A nanobody against the ubiquitin-like modifier HUB1

The nanobody covers a helical face of HUB1 from Sordariales, along with neighbouring loops and the edge of a strand. This surface mixes nonpolar side chains with charged ones.

Target sequence: MIIVTVNDRLGTKAQIPALPSDTIKQFKVMVAMKIGREPHEILLKRQGERPFKDILTLSEYGISNGVQIDLEVDAGD

Starting nanobody: QVQLQESGGGLVQAGGSLRLSCAASGRTFITLAMGWFRQAPGKEREFVATVNWGSGNTVYADFVKGRFTLSRDNAKNMVYLQMNSLKPEDTAVYYCGAIATRDPDDLGSARYYWGQGTQVTVSS

Computed backbone of the complex, before any changes:
């Protein structure tokens, strides 16, 4: 099990336990639960890069214990 | 549509325990995660705990500090929050939340559902 930190532009950090084999889709569900948003409203990425693809795993993006990634929330209108 | 029903709230003395329950019901749905939030008067709703339905991974808010334990019954789409060592600052309305979908392969169809809330009051 690894701990991944997601950070929004407001300086809020959330720590999410995950498995390296979890897909981005599975991980987004947990982030969404914690922040009270629907999964389709959020994007996960590294700064300056394209959003992560839902079907790939955390390990495929090199996301390991203690890694911090960016959270963007689409206003969803 | 998915409906969530909380139960188990009440009045308890500081240091006491309560067990909250939440049941998800409705037509043909797949639960992706369930958990709890709380809202005290004059404060914003805050996250308490959630569990991923597929993996069983559980996330707790920092203020929990091992005092609360989230558990589930997958077959019944139920989640339980065992709250121990309660403090007056735990006084709030506790809301059950769930993310559920009709299509687990399409995250765009996943929706967030909320219960009506159950009051927890901890006296000093």
């Amino acid at each position: 099990m690894i701990i991944v930190t997601v950070n929004d532009r407001l300086g809020t950090k959330a720590q999410i336990p995950a498995l390296p084999s979890d897909t981005i889709k599975q991980f987004k569900v947990m982030v969404a639960m914690k922040i009270g948003r629907e999964p389709h409203e959020i994007l996960l990425k590294r700064q300056g890069e394209r959003p992560f693809k839902d079907i790939l795993t955390l390990s495929e993006y090199g996301i390991s214990n203690g890694v911090q990634i960016d959270l963007e929330v689409d206003a969803g209108d | 549509q998915v409906q969530l029903q909380e139960s188990g709230g009440g009045l308890v003395q500081a240091g006491g325990s309560l067990r909250l329950s939440c049941a998800a019901s409705g037509r043909t749905f797949i639960t992706l995660a369930m958990g709890w939030f709380r809202q005290a008067p004059g404060k914003e709703r805050e996250f308490v705990a959630t569990v991923n339905w597929g993996s069983g991974n559980t996330v707790y808010a920092d203020f929990v500090k091992g005092r609360f334990t989230l558990s589930r019954d997958n077959a019944k789409n139920m989640v339980y929050l065992q709250m121990n060592s309660l403090k007056p600052e735990d006084t709030a309305v506790y809301y059950c939340g769930a993310i559920a979908t009709r299509d687990p392969d399409d995250l765009g169809s996943a929706r967030y559902y909320w219960g009506q809330g159950t009051q927890v009051t901890v006296s000093s």

All structures and effects here are computational predictions, untested by experiment. Numbering runs sequentially along each chain and follows no antibody scheme. Mutations are always in the nanobody, and each step is compared with the parent, the best design up to that point.

1. What does p.Val51Tyr/p.Asp105Gln/p.Gly108Ser do across CDR2 and CDR3? Predicted binding is reduced. Asp105's backbone hydrogen bond to target Lys25 fades to a faint contact, Tyr51 loses valine's light touch on target Met30, and Ser108 stays marginal. A new hydrogen bond from binder Asn52 to the target's Gln26 backbone does not compensate.

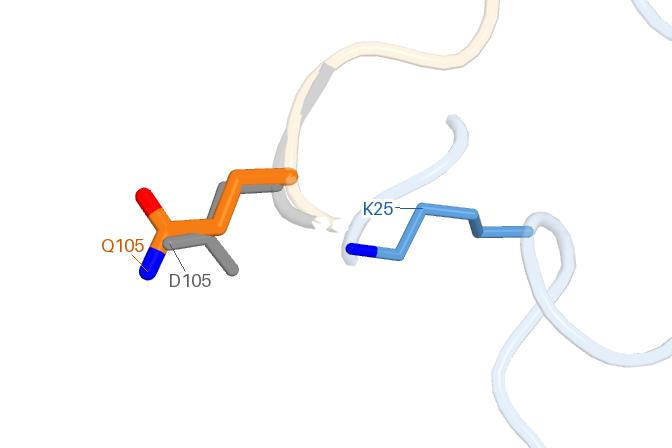
The p.Asp105Gln mutation beside target Lys25, with the old side chain gray, the new one orange and target residues blue. Here and below, any dashes link polar atoms that lie close in one sampled model; only those that persist from model to model count as bonds in the text.

2. How does p.Leu32Arg/p.Asn57Ser/p.Tyr112Thr fare, with a mutation in each CDR? It is predicted to impair binding severely, and no reliable complex emerges. In the parent, Leu32 rests on target Val29, while Tyr112 lies along target Met33 and Gly36 to Glu38. Charging the first or shortening the second could be costly, but neither is isolated.

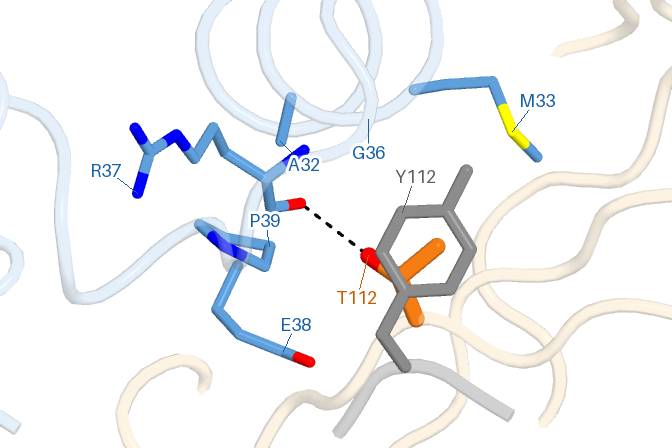
The p.Tyr112Thr mutation with target Ala32, Met33 and Gly36 to Pro39.

3. What follows from p.Ala98Asn/p.Ile99Val/p.Arg111Phe in CDR3? Predicted binding is greatly reduced, with no dependable pose. Ile99 normally fits against target Ala32, Met33 and Pro39, a nonpolar patch that valine may fill less well. Ala98 and Arg111 only graze the target, though their replacements could also contribute.

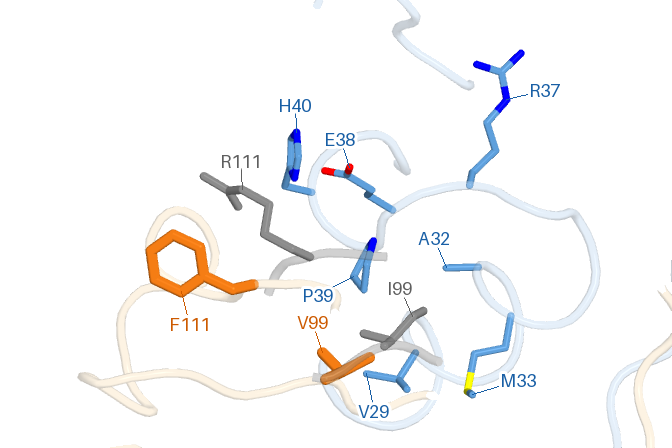
The p.Ile99Val/p.Arg111Phe mutations with target Ala32, Met33, Glu38 and Pro39.

4. And p.Asn52Val/p.Gly97Phe/p.Tyr112Lys, in CDR2 and CDR3? This set is predicted to impair binding sharply, leaving the pose uncertain. Asn52 lies against target Met30, and Gly97 sits near target Met33, where a ring may not fit. Lysine also removes Tyr112's broad aromatic surface.

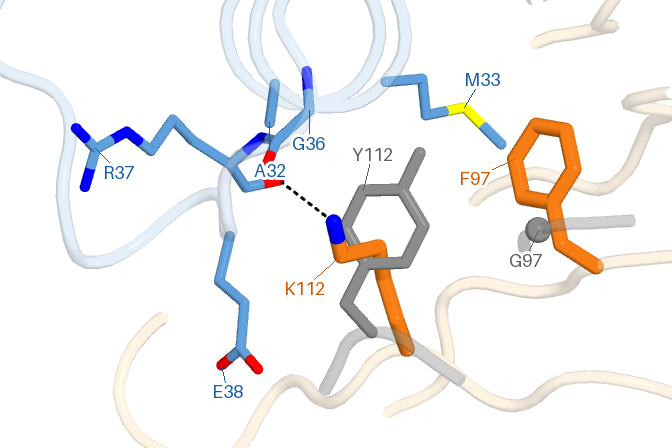
The p.Tyr112Lys/p.Gly97Phe mutations with target Met33 and Gly36 to Glu38.

5. What does p.Leu107Pro do by itself in CDR3? Predicted binding is strongly reduced. Leucine nestles against target Lys25, Lys28 and Pro39, whereas proline makes no lasting contact, and binder Tyr112 stops packing against target Glu38. In this parent, the loop appears to depend on leucine's reach or its freer backbone.

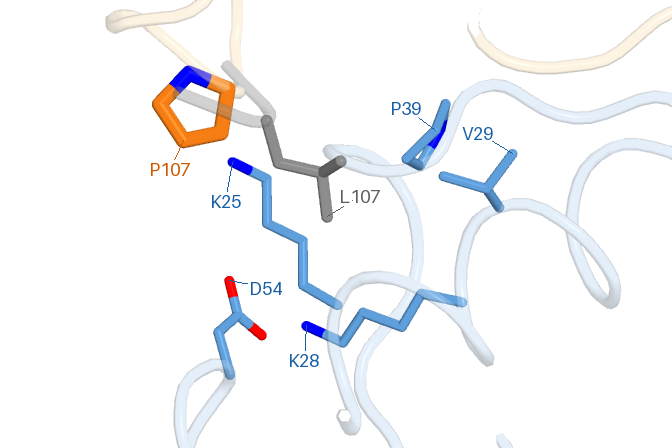
The p.Leu107Pro mutation with target Lys25, Lys28 and Pro39.

6. Does p.Asp105Glu in CDR3 make a difference? Predicted binding is essentially unchanged. Glutamate keeps the negative charge but only brushes target Lys25, so the backbone hydrogen bond lost here seems dispensable.

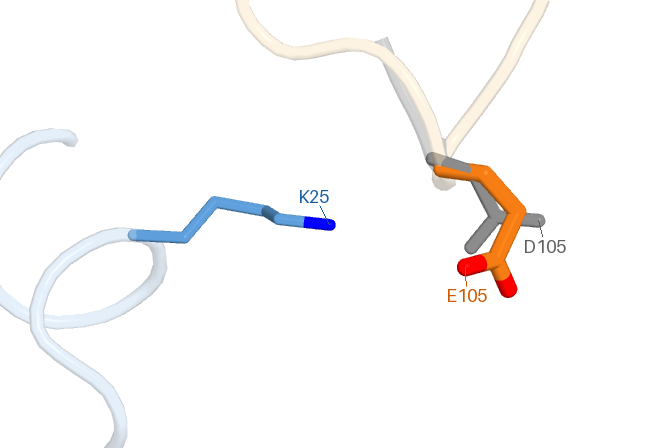
The p.Asp105Glu mutation beside target Lys25.

7. What comes of p.Gly35Arg/p.Thr50Gly/p.Val51Ile in CDR1 and CDR2? Predicted binding is heavily reduced, and the nanobody cannot be placed reliably. Glycine removes the Thr50 side chain that meets target Met30 and Met33, while arginine brings bulk and charge near that same Met33. Either might disrupt the fit, and Ile51's share is unknown.

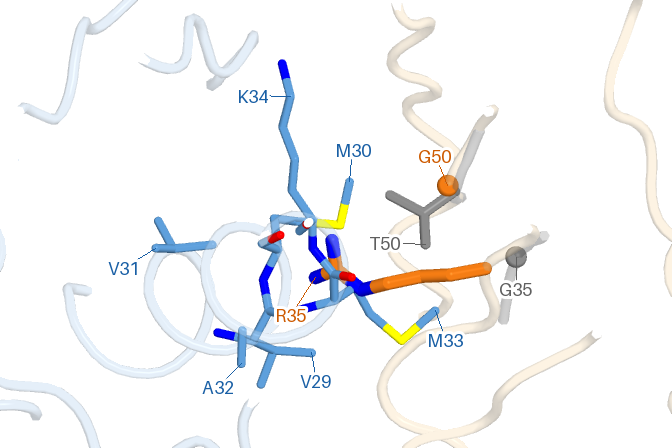
The p.Thr50Gly/p.Gly35Arg mutations, overlaid on the parent's pose, with target Val29 to Lys34.

8. How does p.Asn57Ser/p.Tyr112Met, in CDR2 and CDR3, compare? It is predicted to improve binding and becomes the parent. Met112 gives up tyrosine's hydrogen bond to the target's Met33 backbone and its contact with Arg37, but still lies along target Met33, Gly36 and Glu38, keeping the backbone bond to Glu38. Ser57 remains peripheral. Framework residues Phe37 and Phe47 gain contacts with target Gly36 and Met33, respectively, suggesting a closer fit, though neither mutation can be credited alone.

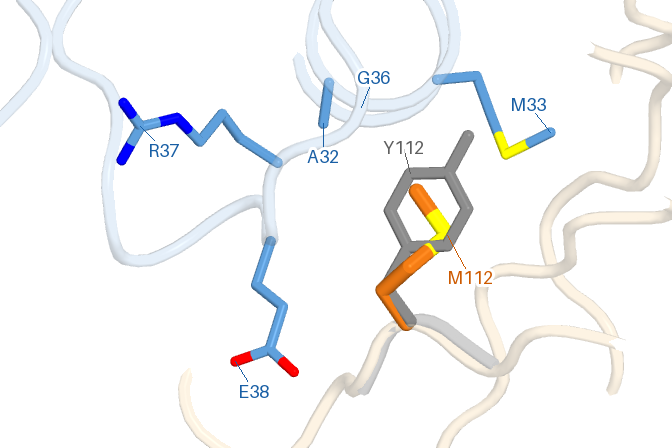
The p.Tyr112Met mutation with target Met33 and Gly36 to Glu38.

9. What happens with p.Asn52Gly in CDR2? Predicted binding is improved, and this design is the new parent. Asparagine presses against target Met30, which glycine hardly reaches. Less contact does not explain the gain, although glycine may relieve crowding or let the loop relax.

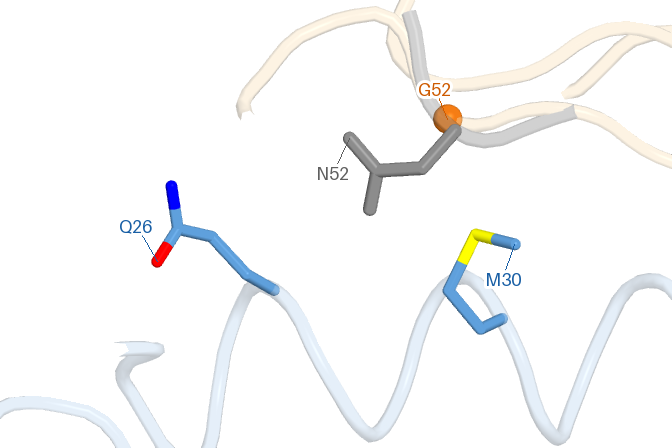
The p.Asn52Gly mutation with target Gln26 and Met30.

10. What is the effect of p.Ser57Gly/p.Arg111Tyr in CDR2 and CDR3? The pair is predicted to impair binding. Glycine drops serine's light contacts with target Pro17, Ala18 and Asp22. Tyr111 still meets target Glu38 but lacks arginine's complementary charge. Either loss may matter, even as binder Val59 gains contact with target Lys34.

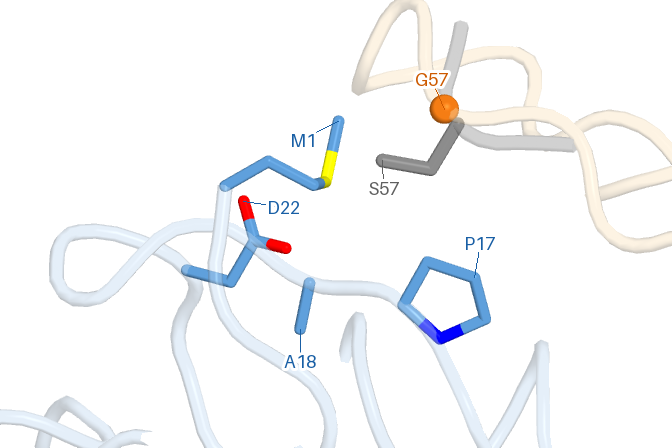
The p.Ser57Gly mutation with target Met1, Pro17, Ala18 and Asp22.

11. How does CDR1 take p.Leu32Lys? Predicted binding is reduced. Both side chains lie against target Val29, so the difference is probably chemical: branched, nonpolar leucine suits valine better than a charged chain does. That would also fit the result with arginine in step 2.

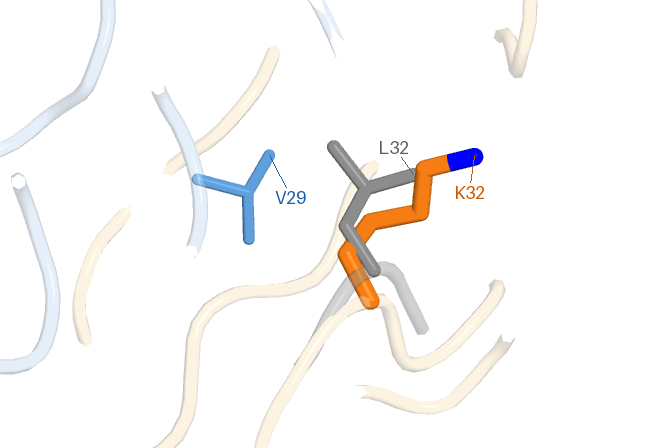
The p.Leu32Lys mutation beside target Val29.

12. What about p.Thr58Asp in CDR2? It is predicted to impair binding. Either residue only skims target Pro17. Binder Ser57 and Val59 gain contacts with target Pro17 and Lys34, respectively, but binder Ile99 loses one with target Val29. These shifts offer no clear explanation.

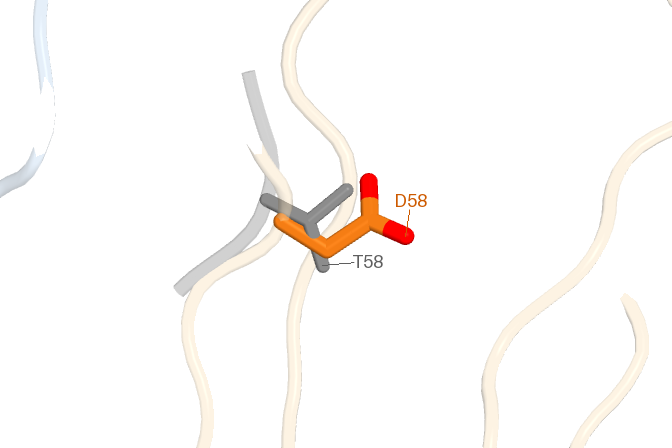
The p.Thr58Asp mutation, with no target residue close enough to draw.

13. Where does p.Arg111Lys in CDR3 leave the design? Predicted binding stays about the same. Lysine makes much less contact with target Glu38 but keeps the positive charge, which may matter more here than close packing.

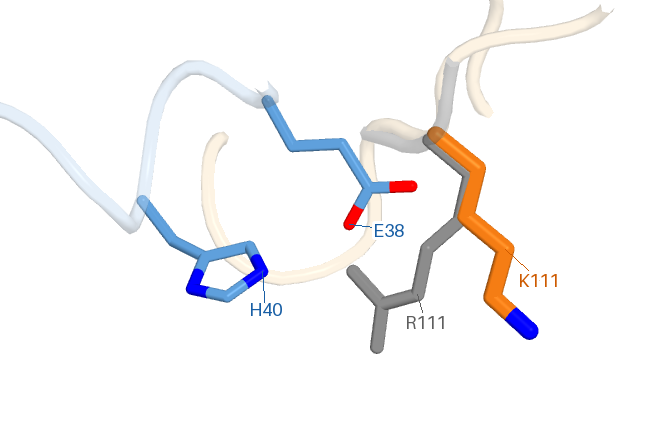
The p.Arg111Lys mutation with target Glu38 and His40.

14. What does CDR3 make of p.Gly97Phe/p.Asp105Gly? Predicted binding is drastically reduced, with no trustworthy arrangement. Phe97 again puts bulk near target Met33, as in step 4, which makes crowding a plausible cause. Replacing Asp105, which lightly touches target Lys25, also removes a charge and may loosen the loop.

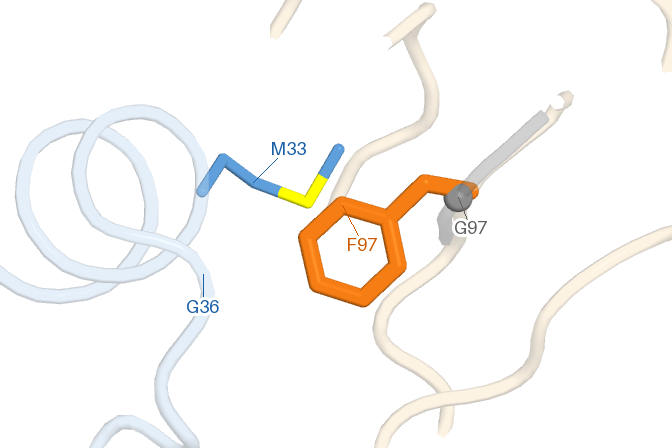
The p.Gly97Phe mutation with target Met33 and Gly36.

15. How does p.Gly35Asn/p.Thr50Ser/p.Gly52Val play out in CDR1 and CDR2? It is predicted to impair binding greatly. Asn35 gains packing and a hydrogen bond at target Met33, and Val52 gains packing against target Met30, while Ser50 mostly loses threonine's contact with that Met33. The added contacts may reflect crowding, or threonine's methyl group may be missed.

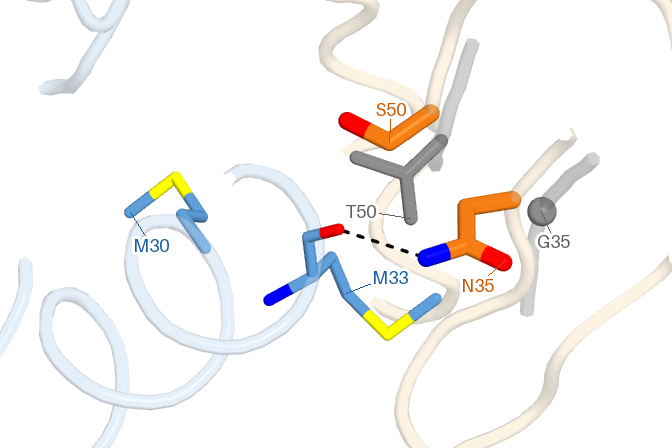
The p.Thr50Ser/p.Gly35Asn mutations with target Met30 and Met33.

16. What results from p.Pro104Gln/p.Met112Tyr in CDR3? Predicted binding is little changed. Position 104 bonds to target Lys25 through the backbone with either residue. Tyrosine recovers its hydrogen bond to target Met33 and its contact with target Arg37 without a net gain, suggesting that methionine and tyrosine both serve.

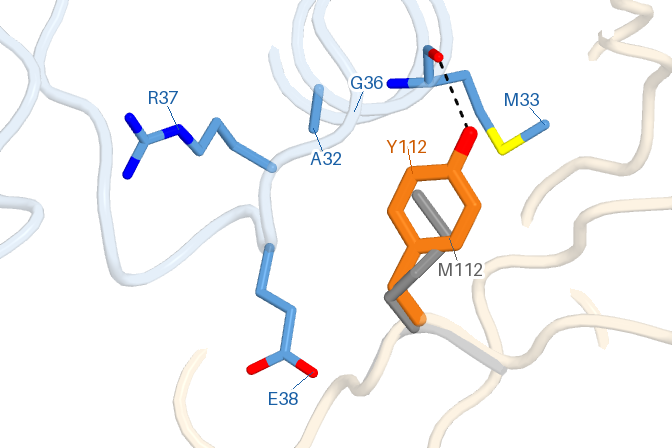
The p.Met112Tyr mutation with target Met33 and Gly36 to Glu38.

17. What does p.Ser57Phe/p.Gly97Ser/p.Leu107Pro do across CDR2 and CDR3? It is predicted to improve binding and is carried forward. Where serine made glancing contacts, Phe57 spreads over target Met1, Pro17, Ala18 and Leu19, a nonpolar patch suited to a ring. Ser97 stays at the fringe of target Met33, and binder Val59 gains contact with target Lys34. Pro107 trades leucine's packing for faint contacts with target Lys25 and Asp54. Proline's cost in step 5 may be outweighed or absent in this setting; Phe57 is a plausible source of the gain but is not tested alone.

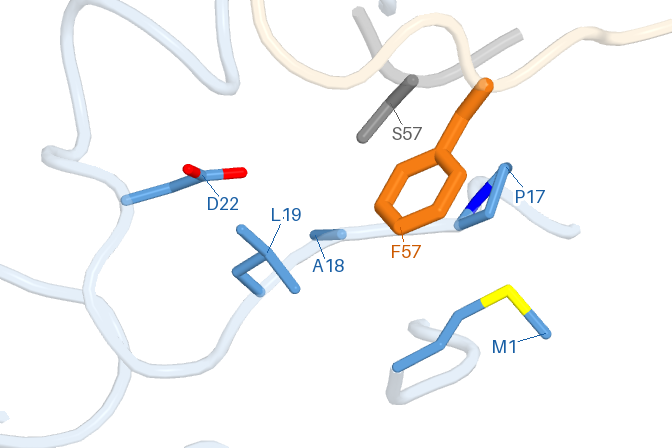
The p.Ser57Phe mutation with target Met1, Pro17, Ala18, Leu19 and Asp22.

The design from step 17 is the best overall, with a confidently modelled interface and predicted binding far better than the starting nanobody's. It carries p.Asn52Gly/p.Asn57Phe/p.Gly97Ser/p.Leu107Pro/p.Tyr112Met.

Final nanobody: QVQLQESGGGLVQAGGSLRLSCAASGRTFITLAMGWFRQAPGKEREFVATVGWGSGFTVYADFVKGRFTLSRDNAKNMVYLQMNSLKPEDTAVYYCSAIATRDPDDPGSARMYWGQGTQVTVSS

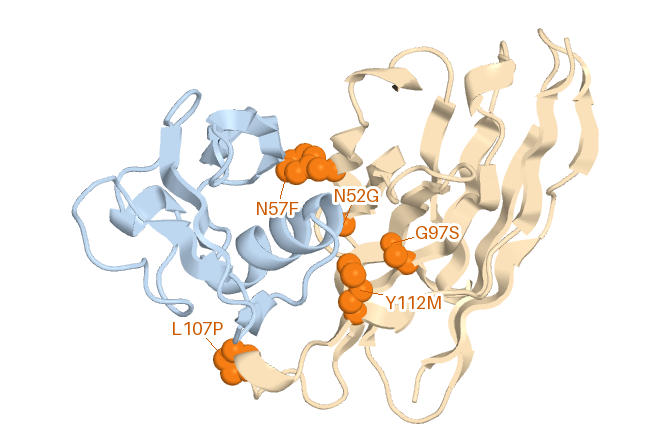
The whole final complex, with the target pale blue, the nanobody pale orange and side chains that differ from the start as orange spheres.

The predictions favor a largely nonpolar surface around target Met33, supplied by binder Ala33, Phe37, Thr50, Ile99 and methionine or tyrosine at 112, whose backbone bonds to target Glu38. They favor leucine at binder position 32 against target Val29, glycine at 52 near target Met30, and probably an aromatic ring at 57 over target Met1 and Pro17 to Leu19. Binder Phe47 and Val59 cover target Lys34, and binder Ala110 meets target Pro39. At the rim, a positive residue at binder position 111 suits target Glu38, and either acidic residue serves at 105 near target Lys25.

The predictions argue against lysine at binder position 32, aspartate at 58, and proline at 107 as a lone change to the starting design. Evidence from combined mutations also counsels against enlarging 35, placing a bulky residue at 97, or trimming 50 and 99.